# Designing a minibinder against fumarylpyruvate hydrolase

The target is fumarylpyruvate hydrolase: MGRPVDKSVEQAFYFTKSPQTLVESGATVAYPPRTSNYHYEMELVLAIGKPGFRVSEDQAHELIYGYAAGLDMTRRDLQLVARDKGRPWDTGKDIEEGSVCSEIVPMQGVVVEQGAIALEVNGQTKQSSNVDKLIWNVREIIADLSTYYHLQPGDLIYTGTPEGVGAVVAGDKIIGRVEGIAEISLTVGPAE

The starting binder: FASANGDGGGIMLMRFEEEAEDLVAAVADLLRRIETAGSEEAARLEAEIQRLNRDFFRPVISRR

A model of the two together, with the target as the first chain:
């Protein structure tokens, strides 16, 4: 049984980021070029372990390999301009070293439905919420996304970020956590 | 998630050129072995799972 999307607030939507943007937890990354508003986004990451196309919500758990904590780093200024003009978000989202991922925790067939999700910058809490507040839950995401793609083992899905997104600058240390899953960190270095 | 600027509902898909079928199968076998392992063996098997995951989900751009 799926939960309805709350259309009174916002709708879920999809974009892609290249696996070339992937960076592991604990890395130091340069402040990226062409932005003055580089944002964190704390997210639960879902890893697909079995192929599926047009999968039902009841069967969605069968595709799950596991989970991680993730940071969907964003050039917010570019993303907002693109959104406002109805343009692709690629330069706002597809940032080199901007897809941070923790270790993947195998939880084959397990649907994560709740858990604290939080992020601090330099020890100050910026995001604090729960996975149960996702607009589309894990089952709904798998079912719907599988109507666009033949999902395949190894696909990673960053499931969205809670309120409290904001800017970081060179020197900032980001630490995030998804309860029961993983901790994730990133240090922002000088601009190149 | 809901947010004032609408970016909290964005779902990102990352697709690798290679499929993780062999990884998933290997991890499933290791997890079955952990079910009956003593604590030292379970720790070793868990470390192997972590190594296999790191090898597959390795960053493509490793800049030094």
């Amino acid at each position: 049984m799926g939960r309805p999307v709350d259309k009174s607030v916002e709708q879920a939507f999809y974009f892609t980021k290249s696996p070339q943007t992937l960076v592991e937890s604990g890395a130091t990354v340069a402040y990226p070029p062409r932005t003055s508003n580089y944002h964190y986004e704390m997210e639960l990451v879902l890893a697909i372990g079995k192929p599926g196309f047009r999968v039902s919500e009841d069967q969605a758990h069968e595709l799950i390999y596991g989970y991680a904590a993730g940071l969907d780093m964003t050039r917010r200024d570019l993303q907002l301009v693109a959104r406002d003009k109805g343009r692709p978000w690629d330069t706002g989202k597809d940032i080199e070293e901007g897809s941070v991922c923790s270790e993947i925790v195998p939880m084959q067939g397990v649907v994560v439905e709740q858990g604290a999700i939080a992020l601090e910058v330099n020890g100050q809490t910026k995001q604090s919420s729960n996975v149960d507040k996702l607009i589309w839950n894990v089952r709904e995401i798998i079912a719907d996304l599988s109507t666009y793609y033949h999902l395949q083992p190894g696909d990673l899905i960053y499931t969205g970020t809670p309120e409290g997104v904001g800017a970081v600058v060179a020197g900032d240390k980001i630490i995030g956590r998804v309860e029961g899953i993983a901790e994730i960190s990133l240090t922002v270095g000088p601009a190149e | 998630f809901a947010s004032a600027n609408g970016d909290g509902g964005g779902i990102m898909l990352m697709r690798f050129e290679e499929e993780a079928e062999d990884l998933v199968a290997a991890v499933a076998d290791l997890l079955r072995r952990i079910e009956t392992a003593g604590s030292e063996e379970a720790a070793r098997l868990e470390a192997e799972i972590q190594r296999l995951n790191r090898d597959f989900f390795r960053p493509v751009i490793s800049r030094r």

All structures and outcomes here are model predictions, and experiments might show something different.

## The binder's N-terminus and helices

What does Phe1 to Leu do to the binder? The phenylalanine rests against the target's Ile117, Lys133, Leu134 and Gly160 through Pro162. The variant is far less likely to bind, by the model, so the starting design remains the parent sequence. Leucine only grazes the target's Ser129, Lys133 and Glu163. Losing the ring's broad contact, with nothing nearby replacing it, may explain the drop.

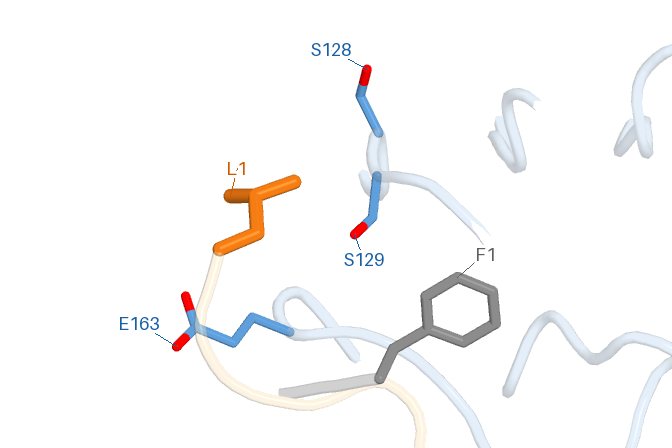
Phe1 to Leu near the target's Ser128, Ser129 and Glu163, with the old side chain gray, the new one orange and target residues blue. These views use one predicted model apiece and draw its polar contacts as dashes; some don't hold up in repeat predictions, and the text doesn't count them.

How does Asp22 to Pro fare, at a position in the binder's first helix with no lasting target contact? The model makes binding much less likely, and the edit is dropped. Proline makes no lasting contact either, while the binder's Glu19 leaves the target's Gln152. Lacking a backbone NH, proline probably disturbs the helix.

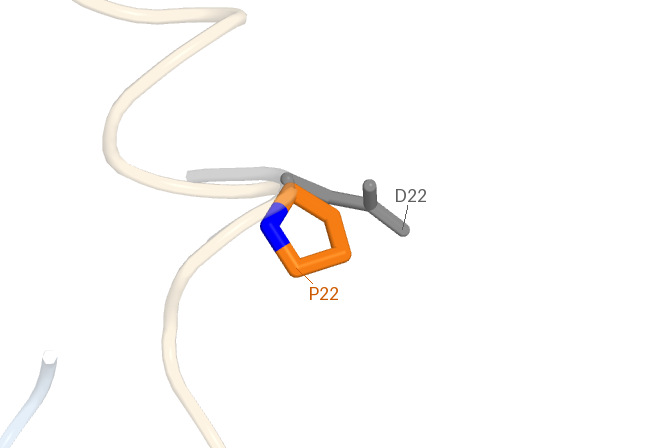
Asp22 to Pro, with no target residue close enough to draw.

What if one step combines Phe57 to Tyr and Ile61 to Leu in the second helix? Phe57 touches the target's Ile104, Gly154 and Leu156, and Ile61 touches its Gln20. The pair is more likely to bind, by the model, and both edits enter the parent sequence. Tyrosine keeps the ring's contacts and adds a hydrogen bond to the target's Gly154 backbone, while leucine meets its Glu96. That bond plausibly helps, but this step cannot separate the edits.

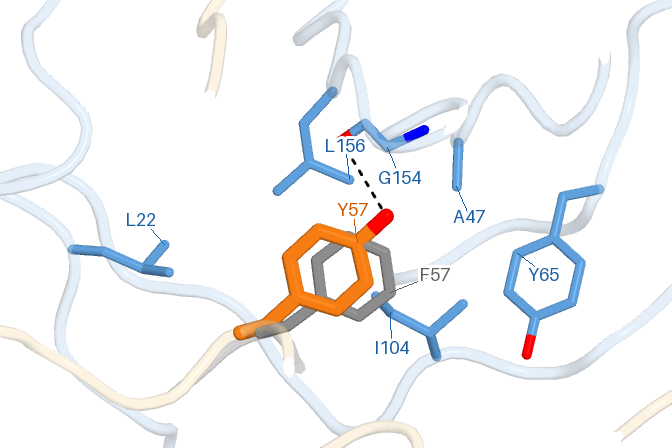
Phe57 to Tyr among the target's Leu22, Ala47, Tyr65, Ile104, Gly154 and Leu156.

What follows from Gln50 to Asn? The binder's glutamine touches the target's Glu103 and hydrogen-bonds to its Ile104 backbone. Binding becomes more likely in the model, and the edit is kept. The shorter amide meets the target's Gln108 and the binder shifts, bringing its Leu23, Val24 and Val27 against the target's Gln152 and Pro153 in place of Glu19 and Ala20. The benefit may come from this reseating.

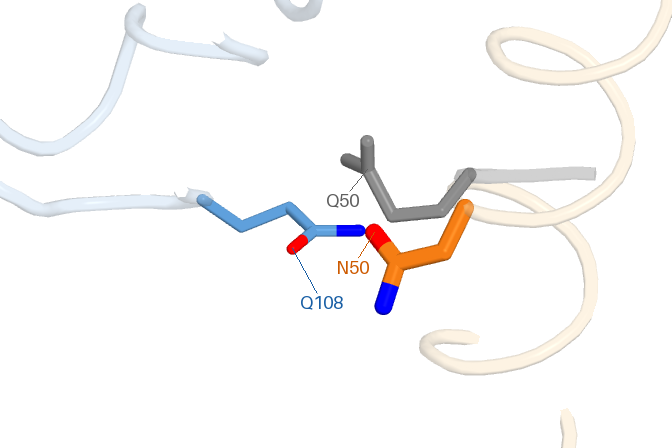
Gln50 to Asn beside the target's Gln108.

How does Leu61 to His compare, now that the binder's leucine lies against the target's Glu103 and Ile104? The variant is about as likely to bind, by the model, and leucine stays. Histidine instead hydrogen-bonds with the target's Glu24, so a polar contact seems to offset the lost packing.

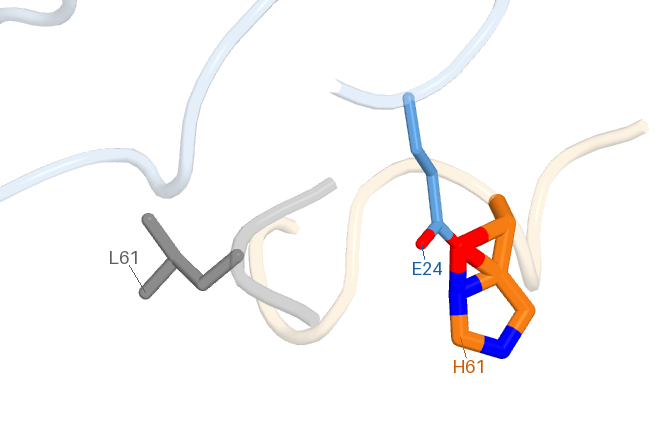
Leu61 to His beside the target's Glu24.

## The binder's strand and loops

What happens with Arg15 to Lys and Leu31 to Val together? Arg15 forms a salt bridge with the target's Asp155 and a hydrogen bond to its His150 backbone, while Leu31, in the first helix, touches its Lys50 and Pro51. The predicted chance of binding hardly moves, and neither edit is kept. Lysine preserves both polar interactions, suggesting that either positive side chain serves. Valine only brushes the target's Pro51.

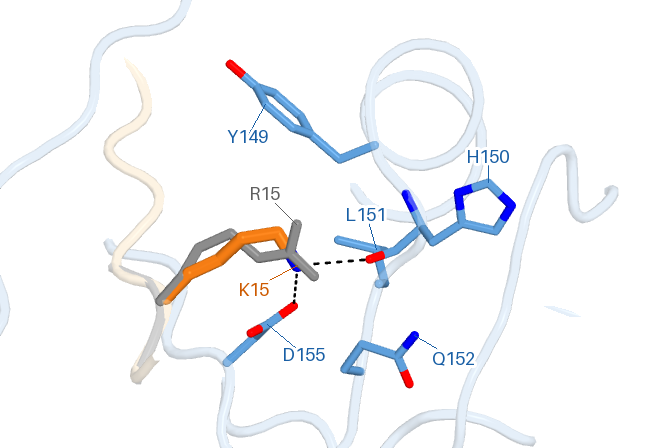
Arg15 to Lys near the target's Tyr149, His150 and Asp155.

What about Met12 to Val with Met14 to Lys, in the binder's strand? Met12 contacts the target's Phe15, Thr16, Lys17 and Tyr158, and Met14 its Ser18, Pro19, Leu22 and Leu156. By the model, this variant is less likely to bind, and both methionines stay. Valine loses the target's Thr16, while lysine gains hydrogen bonds to its Thr21, Ser99 and nearby backbone. These may not repay burying a charge among nonpolar residues, though either edit could be responsible.

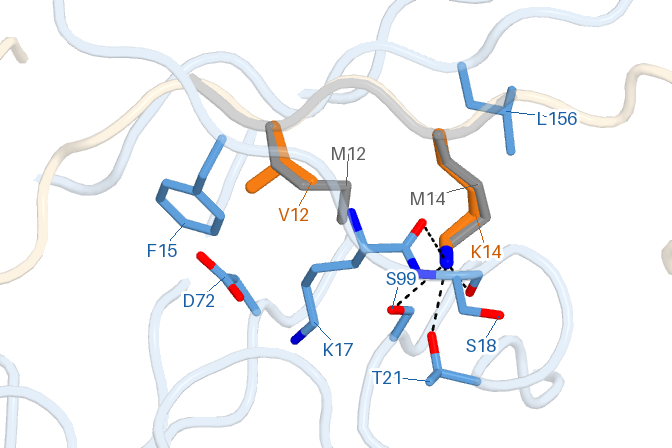
Met12 to Val and Met14 to Lys near the target's Phe15, Lys17, Ser18, Thr21, Ser99 and Leu156.

What does Phe1 to Met do in this parent sequence, where the ring holds its original patch and also touches the target's Val131? The model finds binding about equally likely, and phenylalanine stays. Methionine merely skims the target's Glu163, but the binder's Ser3 reaches the target's Ile135, and Ala4 contacts its Leu134 and hydrogen-bonds to its Thr161 backbone. The loop appears to compensate, as it did not with leucine in the starting design.

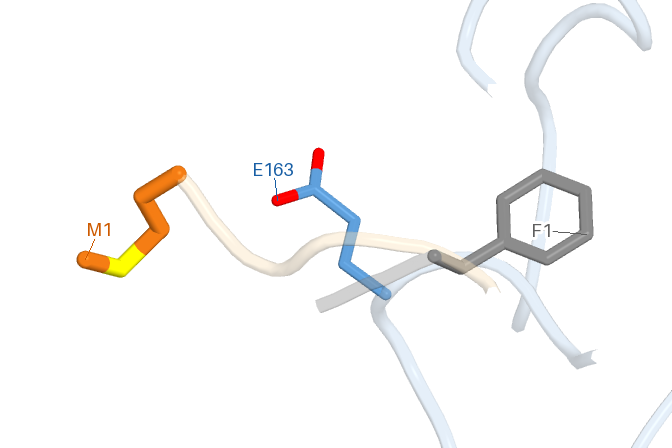
Phe1 to Met beside the target's Glu163.

What comes of Arg64 to Glu, reversing the charge of the binder's C-terminal residue, which has no stable target contact? The variant is no more or less likely to bind, by the model, and is set aside. Glutamate finds no partner either, so the charge probably has little to act on.

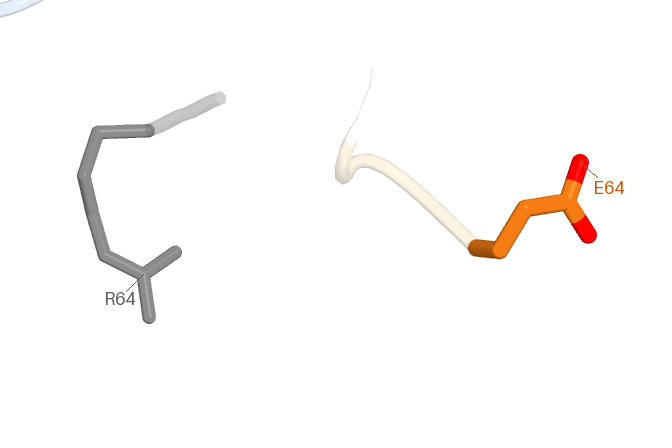
Arg64 to Glu, with no target residue near enough to show.

How do Phe1 to Ser and Phe56 to Leu fare together? Phe1 covers the target's patch around Leu134, and Phe56, in the second helix, touches its Gly154. The modelled likelihood of binding is essentially unchanged, and neither edit carries forward. Serine makes only glancing contact with the target's Glu163, but the binder's Ala4 and Asn5 reach its Leu134, again suggesting compensation. Leu56 keeps a nonpolar contact, now with the target's Pro153.

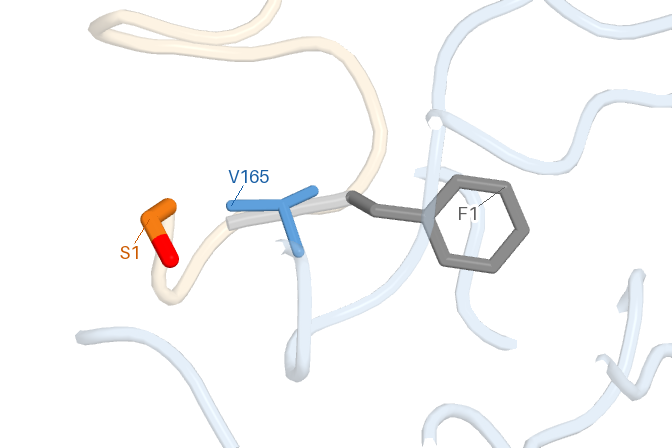
Phe1 to Ser near the target's Val165.

## Around the binder's Tyr57

What results from Arg54 to Phe with Tyr57 to Asn? Arg54 only grazes the target's Tyr65. Tyr57 now sits among the target's Ala47, Tyr65, Ile104, Gly154 and Leu156, hydrogen-bonding to the backbone of Ile48, Gly154 and Asp155. The variant is far less likely to bind, by the model, and is discarded. It cannot be placed reliably on the target, so its contacts are unknown. Asparagine may leave the ring's pocket unfilled, but Phe54 could also contribute.

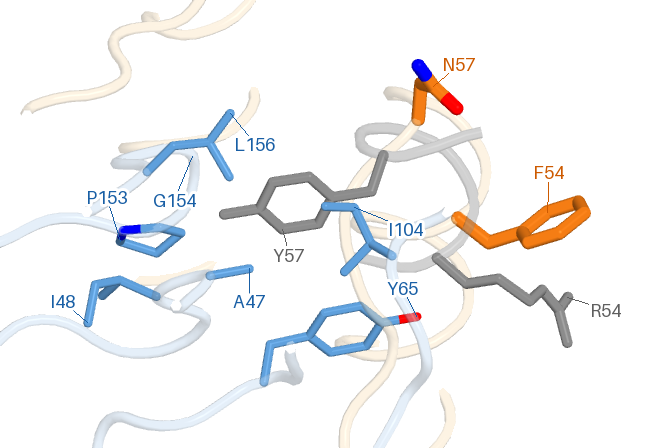
Tyr57 to Asn and Arg54 to Phe, laid onto the parent's pose near the target's Ala47, Tyr65, Ile104, Gly154 and Leu156.

And Tyr57 to Trp alone, putting a larger ring in that same pocket? Binding is less likely in the model, so tyrosine stays. Tryptophan keeps the packing and the bond to the target's Gly154, but loses the bonds to Ile48 and Asp155, and the binder's first helix regains some of its earlier contacts. The pocket seems to prefer tyrosine's size and hydroxyl.

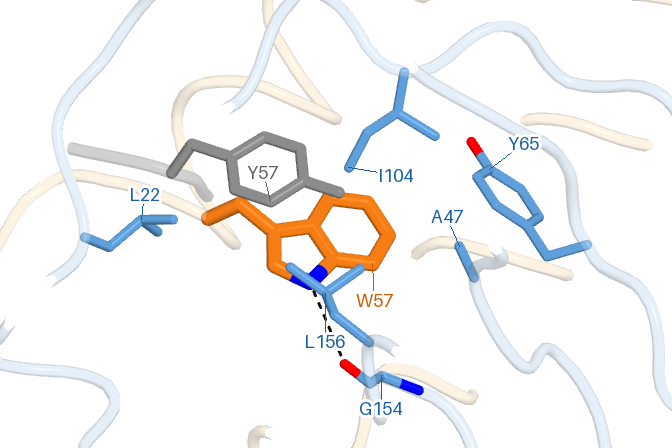
Tyr57 to Trp among the target's Ala47, Tyr65, Ile104, Gly154 and Leu156.

## Loops on either side of the strand

What is the effect of Phe16 to Asp, where the binder's ring touches the target's Pro19, Leu22 and Leu156? The model rates the variant about as likely to bind, and it is not kept. Aspartate retains only the Pro19 contact. The contacts do not explain why this costs so little.

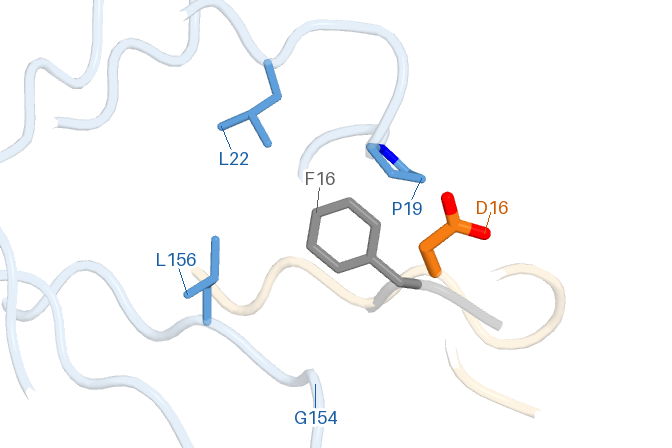
Phe16 to Asp near the target's Pro19, Leu22 and Leu156.

How does Asn5 to Asp compare, given that the binder's backbone here hydrogen-bonds to the target's Arg83? The predicted odds of binding stay about level, and asparagine remains. Aspartate forms no lasting contact, even with that arginine nearby, so the lost bond probably contributes little.

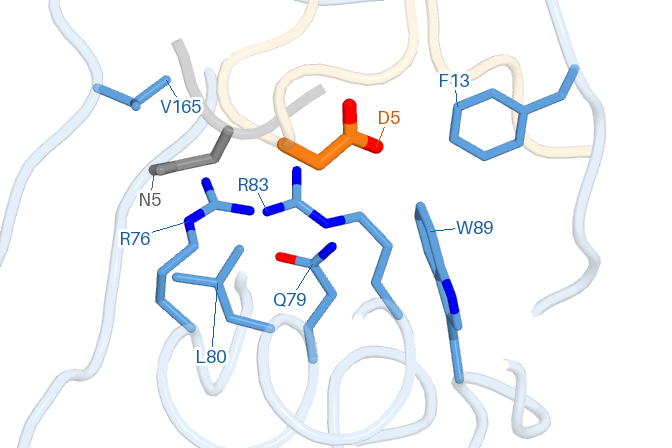
Asn5 to Asp near the target's Arg76, Gln79, Leu80 and Arg83.

## Along the binder's second helix

What does Asn53 to Gln change? The asparagine touches the target's Gly49 and Tyr65 and hydrogen-bonds to the Gly49 backbone. The variant is less likely to bind, by the model, and the edit is dropped. Glutamine keeps the packing but loses that bond, and the binder's Tyr57 loses its bond to the target's Asp155. The extra methylene probably misplaces the amide.

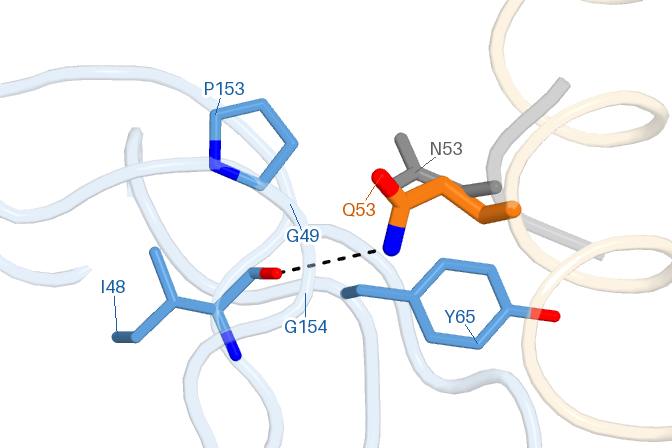
Asn53 to Gln near the target's Ile48, Gly49 and Tyr65.

What about Pro59 to Ala, where the binder's proline has no persistent target contact? The model makes this variant more likely to bind, and it becomes the parent sequence. Alanine has no such contact either, but the binder's Arg64 now hydrogen-bonds to the backbone of the target's Pro19 and Leu22. A more regular helix may be positioning the tail.

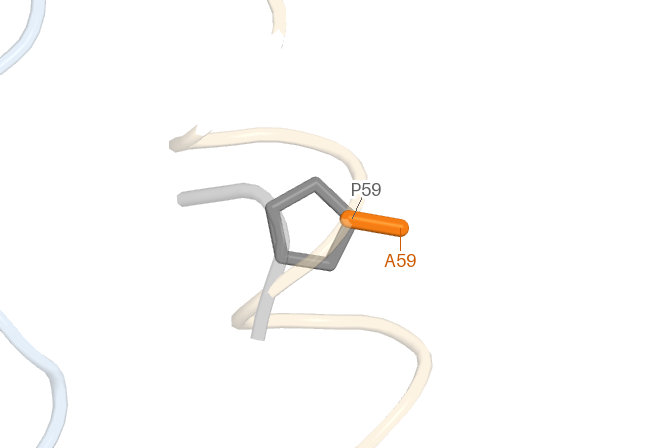
Pro59 to Ala, with no target residue within drawing range.

How does Phe56 to Asp fare, replacing the binder's ring against the target's Gly154? By the model, binding is less likely, and phenylalanine stays. Aspartate holds no contact, and the binder's Met14 loses its packing against the target's Leu156. Since the variant carrying Leu56 held level, the position probably needs a nonpolar side chain more than a ring.

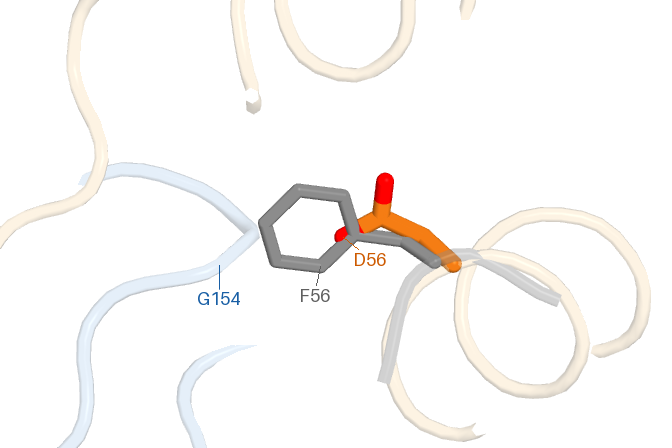
Phe56 to Asp beside the target's Gly154.

## What this target wants

The best design carries Gln50 to Asn, Phe57 to Tyr, Pro59 to Ala and Ile61 to Leu, and by the model it is far more likely to bind than the starting design.

Its sequence: FASANGDGGGIMLMRFEEEAEDLVAAVADLLRRIETAGSEEAARLEAEINRLNRDFYRAVLSRR

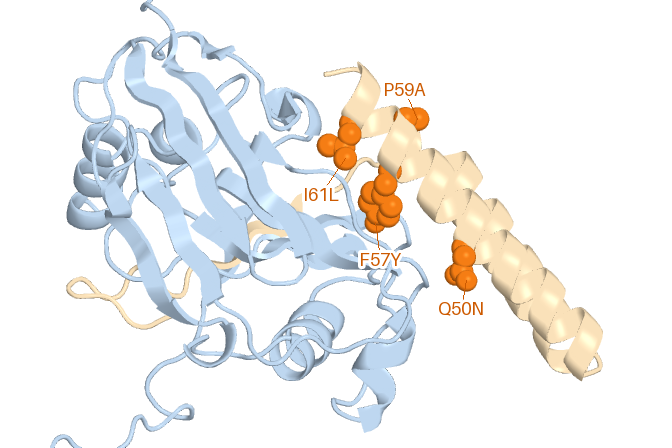
The final complex, with the target pale blue, the binder pale orange and side chains that differ from the start as orange spheres.

The predictions favor a nonpolar binder strand, Ile11 through Met14, whose backbone pairs with the target's Phe13, Phe15, Lys17, Leu156 and Tyr158, followed by Arg or Lys at position 15 facing the target's Asp155. On the second helix they favor Tyr57, whose ring fills a pocket while its hydroxyl reaches target backbone, along with short amides at 50 and 53, a nonpolar residue at 56 and alanine at 59. Binder positions 5, 16 and 61 tolerate the replacements tried, and Phe1 seems dispensable when its loop finds other contacts.

The predictions argue against proline at binder positions 22 and 59, lengthening Asn53, putting aspartate at 56 and enlarging Tyr57. They also disfavor Leu1, tried only in the starting design, and the pairings of Val12 with Lys14 and Phe54 with Asn57.